Interviewer: The target is an LEA-2 subgroup domain-containing late embryogenesis abundant protein from Malus baccata: MDVQFGVKNTNFGHFKYGDGIVEFDYRGTKIGQTNVYEAHARALSTKKVDTSLYLSSNELKGNSQLASDISSGIILVTSTSRLEGKIHLIKVIEKRSAQLNCTMEIVLATQSVQNIVCK

The starting binder is a nanobody, numbered sequentially along its chain: EVQLVESGGGLVQPGGSLRLSCAASGRTSSIYKMAWFRQAPGQEREFVAGIRWSDGSTLYADSVRGRFTNSRDNSKNTLYLQMNSLRAEDTAVYYCAAAYEGGIVVTLGDDDSAYWGQGTLVTVSS

The predicted pose of the binder on its target:
Amino acid sequence: MDVQFGVKNTNFGHFKYGDGIVEFDYRGTKIGQTNVYEAHARALSTKKVDTSLYLSSNELKGNSQLASDISSGIILVTSTSRLEGKIHLIKVIEKRSAQLNCTMEIVLATQSVQNIVCK
Amino acid sequence: EVQLVESGGGLVQPGGSLRLSCAASGRTSSIYKMAWFRQAPGQEREFVAGIRWSDGSTLYADSVRGRFTNSRDNSKNTLYLQMNSLRAEDTAVYYCAAAYEGGIVVTLGDDDSAYWGQGTLVTVSS
């Protein structure tokens, strides 16, 4: 399924970040990951990053909670990441990290994401 | 959400002065910071001056420091840019921007980082 992340940069300078990964967890179990390639989010802008979530069920075989969630049609997934980068403002370069920590509901019937809550 | 309207642009001779205004309306009570950016033809939009709304702290691009003054009027929700000693290279469309938060956030979804005005043209020519 396709997922779009936003690197929301509210600084007055550009945020340039290196390669990273986003991990997806189901109830504490890693079920997938995807790459985030180096890029930049311009000052006061959001850099949209398109990627695909590929769920692996092999690590969840025999999980009775997964069977219940599949029956209900909704799976709760947490996505986490840490992007390392630098803010380029005027002649000053400052190291910064950015963290993703969002919980989302995957609706199996439509293969869509809903009720995203990020911290 | 906030709407921003710039005004005060125009034609001025080198060495002259202009005062730009950016009036904010709509959801204004939670504005965290505001800024002026500018874009000359064929160039990328560049930072000019910024202000943190709570305490009035200002930051200037090196190319304008000492010539431009950023200020605010909280009672009118208005940001000002006093531009003095104008030069031909200051010719650009000047944009006002506002953000409700600071820092860098990685999210799922389609959140805007900032809200922008439509711009006001400043031309410095003899």

Where do they meet?

Designer: Every structure and effect here comes from a computer model's assessment of the interface, not from measurement. The binder's CDR3 loop pairs backbone to backbone with target Gly6, Lys8 and Thr10, and reaches a hydrophobic pocket around target Phe5. The framework covers target Phe12, Leu44, Leu89 and Ile90.

Interviewer: Take that binder as the baseline. If Ile51Leu is its only mutation, does binding stay the same?

Designer: Yes, predicted binding is about the same, so the baseline stays. Either side chain at this CDR2 position only grazes target Phe12.

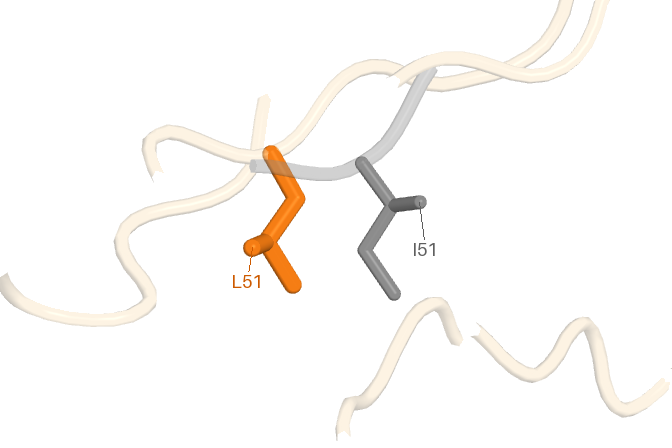
Ile51Leu, with the old side chain gray and the new orange; target residues, blue in other close-ups, are too distant to appear. These views use one predicted model apiece and draw its polar contacts as dashes; the text goes by what most predictions agree on, which may be fewer bonds.

Interviewer: Is it true that Ile104Ala with Leu108Phe leaves binding unaffected?

Designer: No, predicted binding rises, and this design becomes the baseline. In CDR3, Ala104 keeps target Phe15 but gives up target Asn9, Ile87 and Ala98. Binder Phe108 retains leucine's contacts with target Phe5, Cys102, Met104 and Ile116, and adds Phe24, Ser79 and Leu100. The larger ring plausibly fills the pocket better, though neither mutation is isolated.

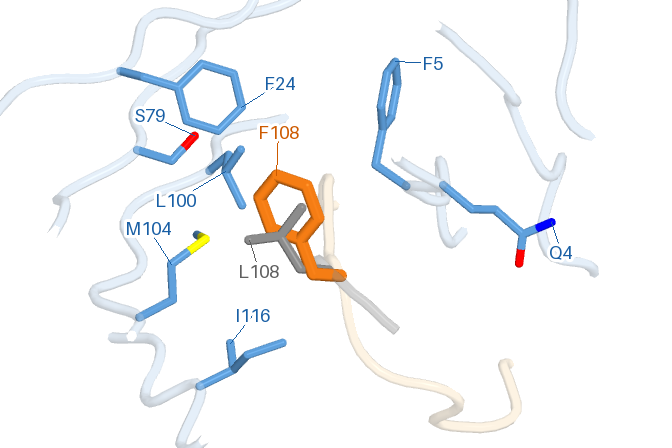
Leu108Phe among target Phe5, Phe24, Ser79, Leu100, Met104 and Ile116.

Interviewer: What's the effect of Tyr100Leu with Phe108Ile?

Designer: Negative, by prediction. Neither residue at binder position 100 in CDR3 makes a lasting contact, while Ile108 loses target Phe24, Ser79 and Leu100. New polar contacts form nearby, but an underfilled pocket may outweigh them.

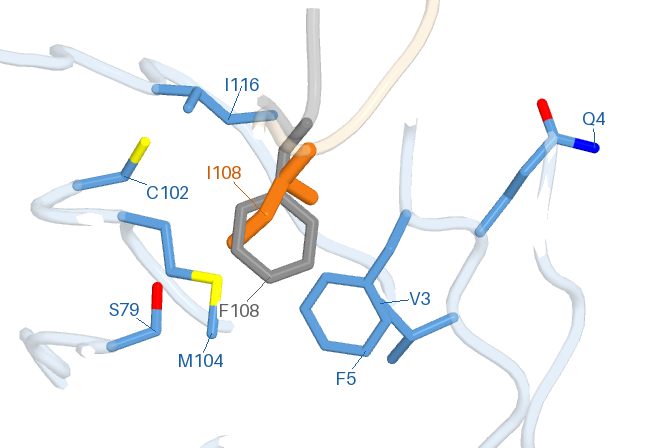
Phe108Ile beside target Phe5, Ser79, Cys102, Met104 and Ile116.

Interviewer: If Ala35Gly and Phe108Tyr are the only differences from the baseline, does binding hold steady?

Designer: Yes, it is expected to stay about level, and neither is kept. In CDR1, Gly35 largely loses alanine's contact with target Phe12. Binder Tyr108 loses target Phe24 and Met104 but hydrogen-bonds to target Ser79, a possible compensation.

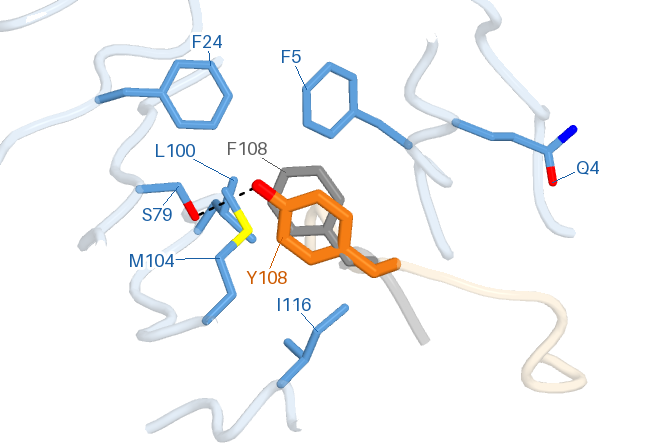
Phe108Tyr among target Phe5, Phe24, Ser79 and Met104.

Interviewer: Does Lys33Tyr leave binding unaffected?

Designer: No, predicted binding drops. Both residues at this CDR1 position lie against target Phe12, but tyrosine loses lysine's hydrogen bond to the backbone of target Thr10. Binder Phe47 also parts from target Leu89. The ring seems to offer nothing in exchange.

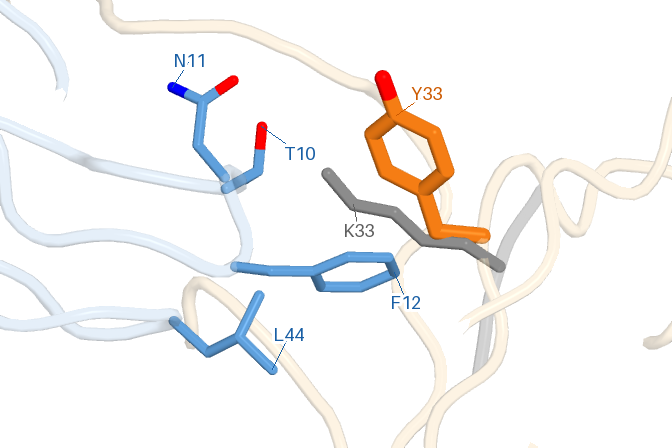
Lys33Tyr near target Thr10, Asn11, Phe12 and Leu44.

Interviewer: What does Asp112Trp do to binding?

Designer: The predicted effect is negative. The backbone of CDR3's Asp112 hydrogen-bonds to target Lys8, whereas tryptophan only brushes target Lys8 and Thr46. A bulky ring may suit this polar, positively charged patch less than a small acid does.

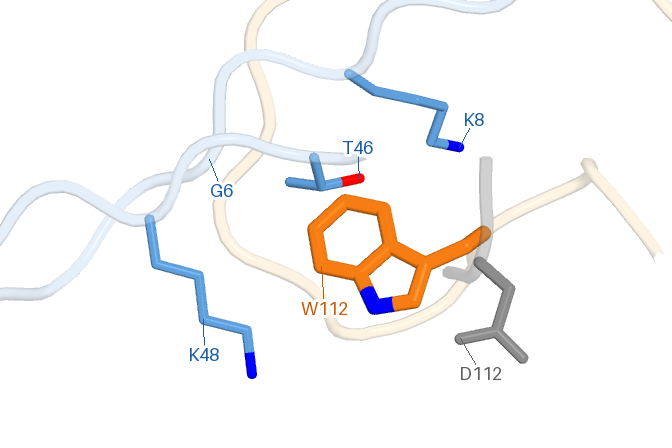
Asp112Trp near target Gly6, Lys8, Thr46 and Lys48.

Interviewer: With only Glu101Arg and Gly103Ile changed, does binding remain the same?

Designer: No, it is predicted to fall sharply. In the baseline's CDR3, Glu101 forms a salt bridge with target Lys8, and Gly103 hydrogen-bonds through its backbone to target Thr10 and Asn11. Arginine could repel the lysine, and isoleucine could crowd the backbone pairing. This design cannot be placed reliably, so both ideas are conjecture.

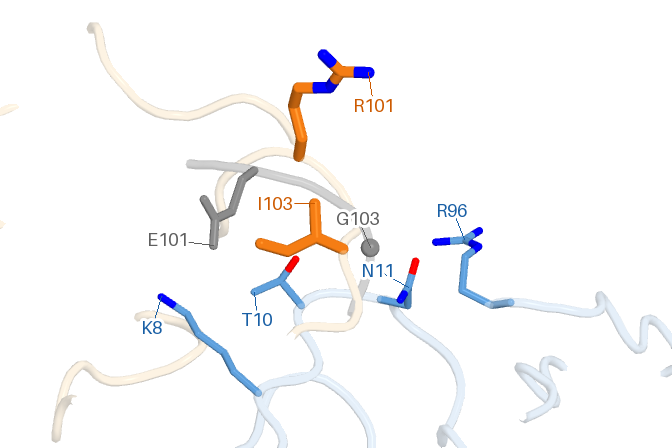
Glu101Arg and Gly103Ile with target Lys8, Thr10, Asn11 and Arg96.

Interviewer: Is binding indifferent to Lys33Thr?

Designer: No, modelled binding weakens. Like tyrosine, threonine keeps target Phe12 but loses the bond to target Thr10, which may be the cost. Packing against Thr10 also shifts from binder Glu101 to binder Ala99.

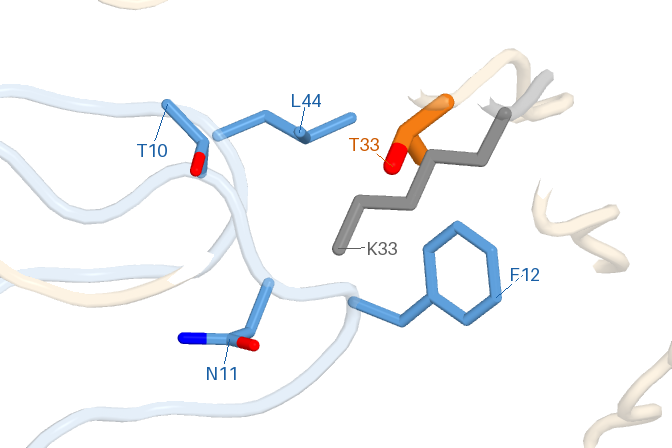
Lys33Thr near target Thr10, Asn11, Phe12 and Leu44.

Interviewer: A verdict on the effect of Phe108Leu with Ser113Leu?

Designer: Negative, as computed. Binder Leu108 no longer reaches target Phe24, Ser79 or Leu100. Further along CDR3, Ser113 hydrogen-bonds to target Ser45 and Thr46; leucine, lacking a hydroxyl, rests against target Lys8 and Thr10 instead. Binder Glu101 also loses its salt bridge. Either mutation could be responsible.

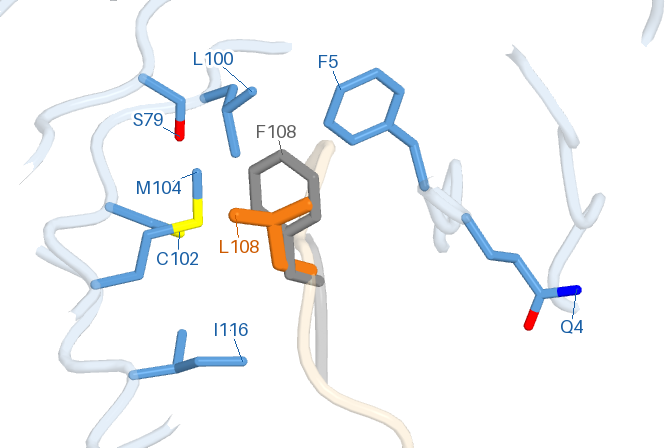
Phe108Leu among target Phe5, Ser79, Leu100, Cys102 and Met104.

Interviewer: If the baseline takes just Ala99Arg and Glu101Thr, is binding unchanged?

Designer: No, predicted binding decreases greatly, and no dependable arrangement of the complex emerges. Binder Ala99 in CDR3 only skims target Leu44, yet there may be no room for arginine. Threonine also lacks the charge that pairs binder Glu101 with target Lys8. Both explanations rest on the baseline's contacts alone.

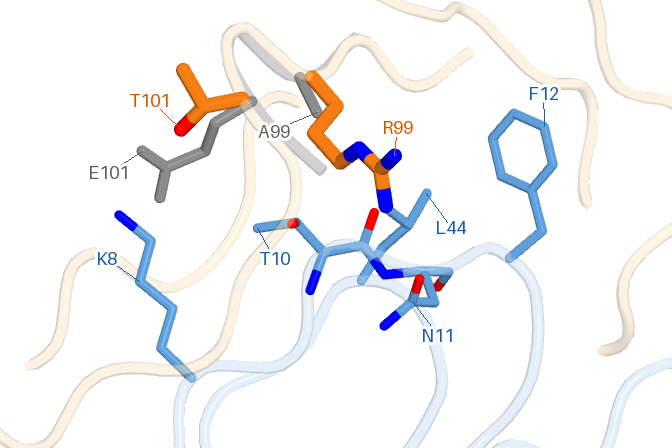
Ala99Arg and Glu101Thr, laid onto the baseline's pose, with target Lys8, Thr10, Phe12 and Leu44.

Interviewer: Is it true that Lys33Pro, Trp53Val and Tyr100Leu together make no difference?

Designer: No, predicted binding rises, and all three enter the baseline. Binder Pro33 keeps target Phe12 and loses the bond to target Thr10, but the backbone of binder Leu100 now bonds to that threonine. Position 53 in CDR2 has no stable contact before or after, and binder Glu101 loses its salt bridge. Proline's rigidity might help shape the loops, but the contacts neither explain the gain nor single out a mutation.

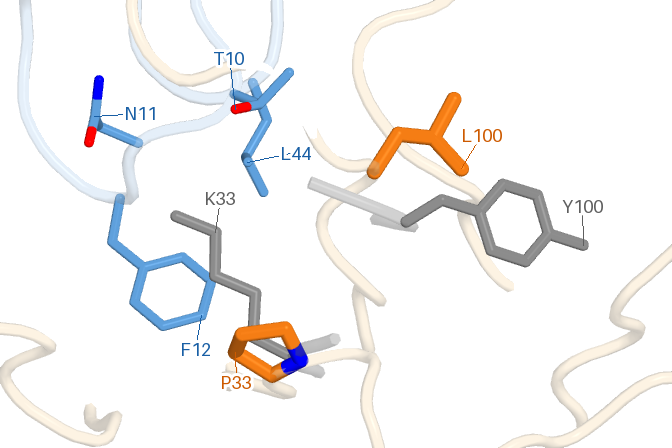
Lys33Pro and Tyr100Leu near target Thr10, Asn11, Phe12 and Leu44.

Interviewer: And the effect of Asp111Ser?

Designer: Neutral, in the prediction, so aspartate stays. Serine at this CDR3 position keeps the backbone hydrogen bond to target Thr46. It loses packing against target Lys8, as does binder Thr107, apparently at little cost.

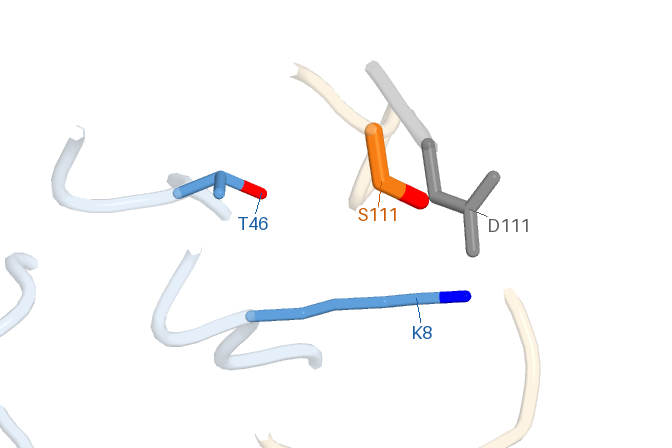
Asp111Ser beside target Lys8 and Thr46.

Interviewer: If Thr107Ile is the sole difference, does binding stay put?

Designer: No, it is predicted to increase, making this design the baseline. In CDR3, Ile107 keeps the backbone pairing with target Gly6 and now packs against it too. Binder Gly109 gains a backbone bond to that glycine, and binder Val105 and Asp110 settle against target Lys8 and Lys48, respectively, although binder Ser113 loses a bond to target Thr46. Isoleucine favors strands, as threonine does, and its larger nonpolar side chain may better cover the glycine.

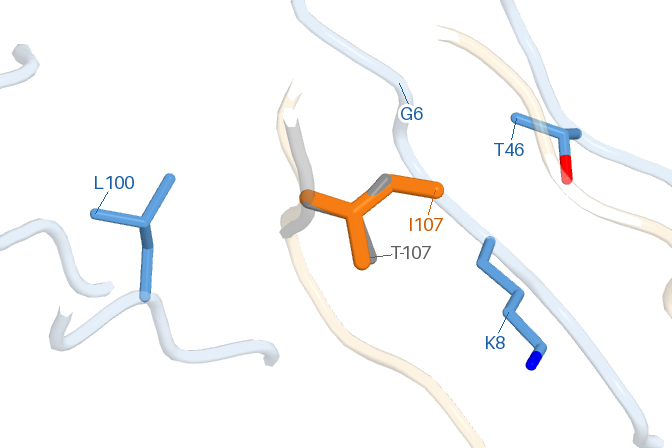
Thr107Ile beside target Gly6, Lys8, Thr46 and Leu100.

Interviewer: Do Val105Phe and Asp111Asn leave binding unaffected?

Designer: No, computed binding drops. CDR3's Phe105 keeps valine's backbone bond and packing with target Lys8, while binder Asn111 trades this baseline's salt bridge to that lysine for a hydrogen bond. Lost charge may matter, but uncharged serine is tolerated there in the previous baseline, so the bulky phenylalanine is also a suspect.

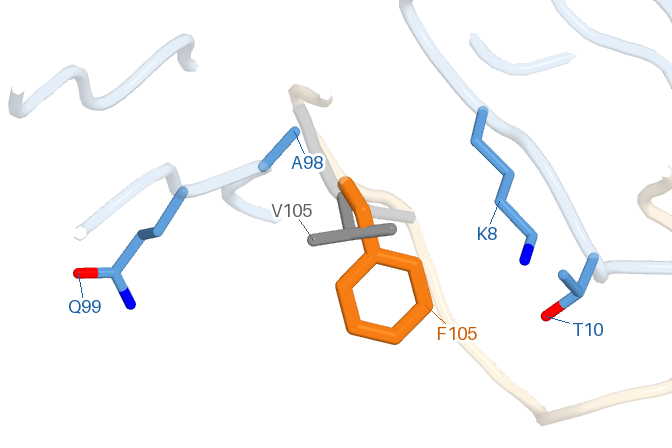
Val105Phe near target Lys8, Thr10, Ala98 and Gln99.

Interviewer: What's the effect of Ser113Leu alone?

Designer: Negative, and the predicted loss is large. Binder Ser113 now hydrogen-bonds to the backbone of target Asn9 and Ser45, tucked against target Thr10 and Leu44. Leucine's side chain cannot make those bonds and is probably too big, though this design's placement is too uncertain to show new contacts.

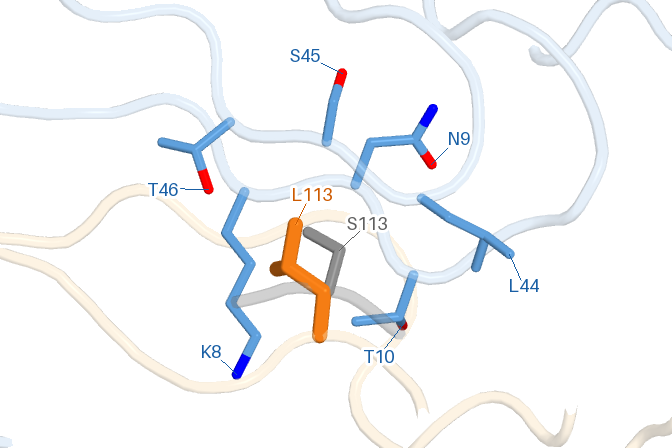
Ser113Leu among target Asn9, Thr10, Leu44, Ser45 and Thr46.

Interviewer: Which design comes out best overall?

Designer: The one carrying Lys33Pro, Trp53Val, Tyr100Leu, Ile104Ala, Thr107Ile and Leu108Phe. Its interface is confidently modelled, and it is predicted to bind far better than the start: EVQLVESGGGLVQPGGSLRLSCAASGRTSSIYPMAWFRQAPGQEREFVAGIRVSDGSTLYADSVRGRFTNSRDNSKNTLYLQMNSLRAEDTAVYYCAAALEGGAVVIFGDDDSAYWGQGTLVTVSS

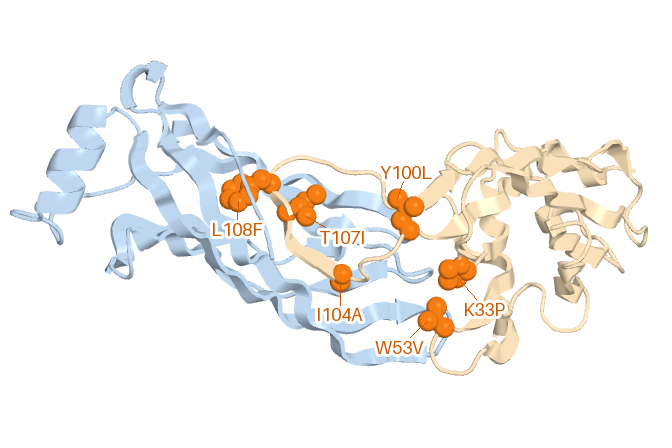
The final complex, with the target pale blue, the binder pale orange and side chains that differ from the start as orange spheres.

Interviewer: So what does this target want from a binder?

Designer: The predictions favor a CDR3 that pairs its backbone with the target from Gln4 to Thr10, using binder Gly103, Val105, Ile107 and Gly109. On the binder, they favor nonpolar isoleucine over threonine at 107, an aromatic ring at 108 for the hydrophobic pocket, and a small hydrogen-bonding serine at 113. Framework aromatics Phe37, Phe47 and Trp116 cover the hydrophobic surface around target Phe12 and Leu44, while binder Glu44 and Asp111 meet target Arg42 and Lys8 with opposite charges.

They disfavor bulk at binder 112 and 113, and tyrosine or threonine at 33, where proline is supported only in combination. With less certainty, since these mutations come in pairs, they also argue against arginine at 99 or 101, losing Glu101, enlarging 103 or 105, and aliphatic side chains at 108.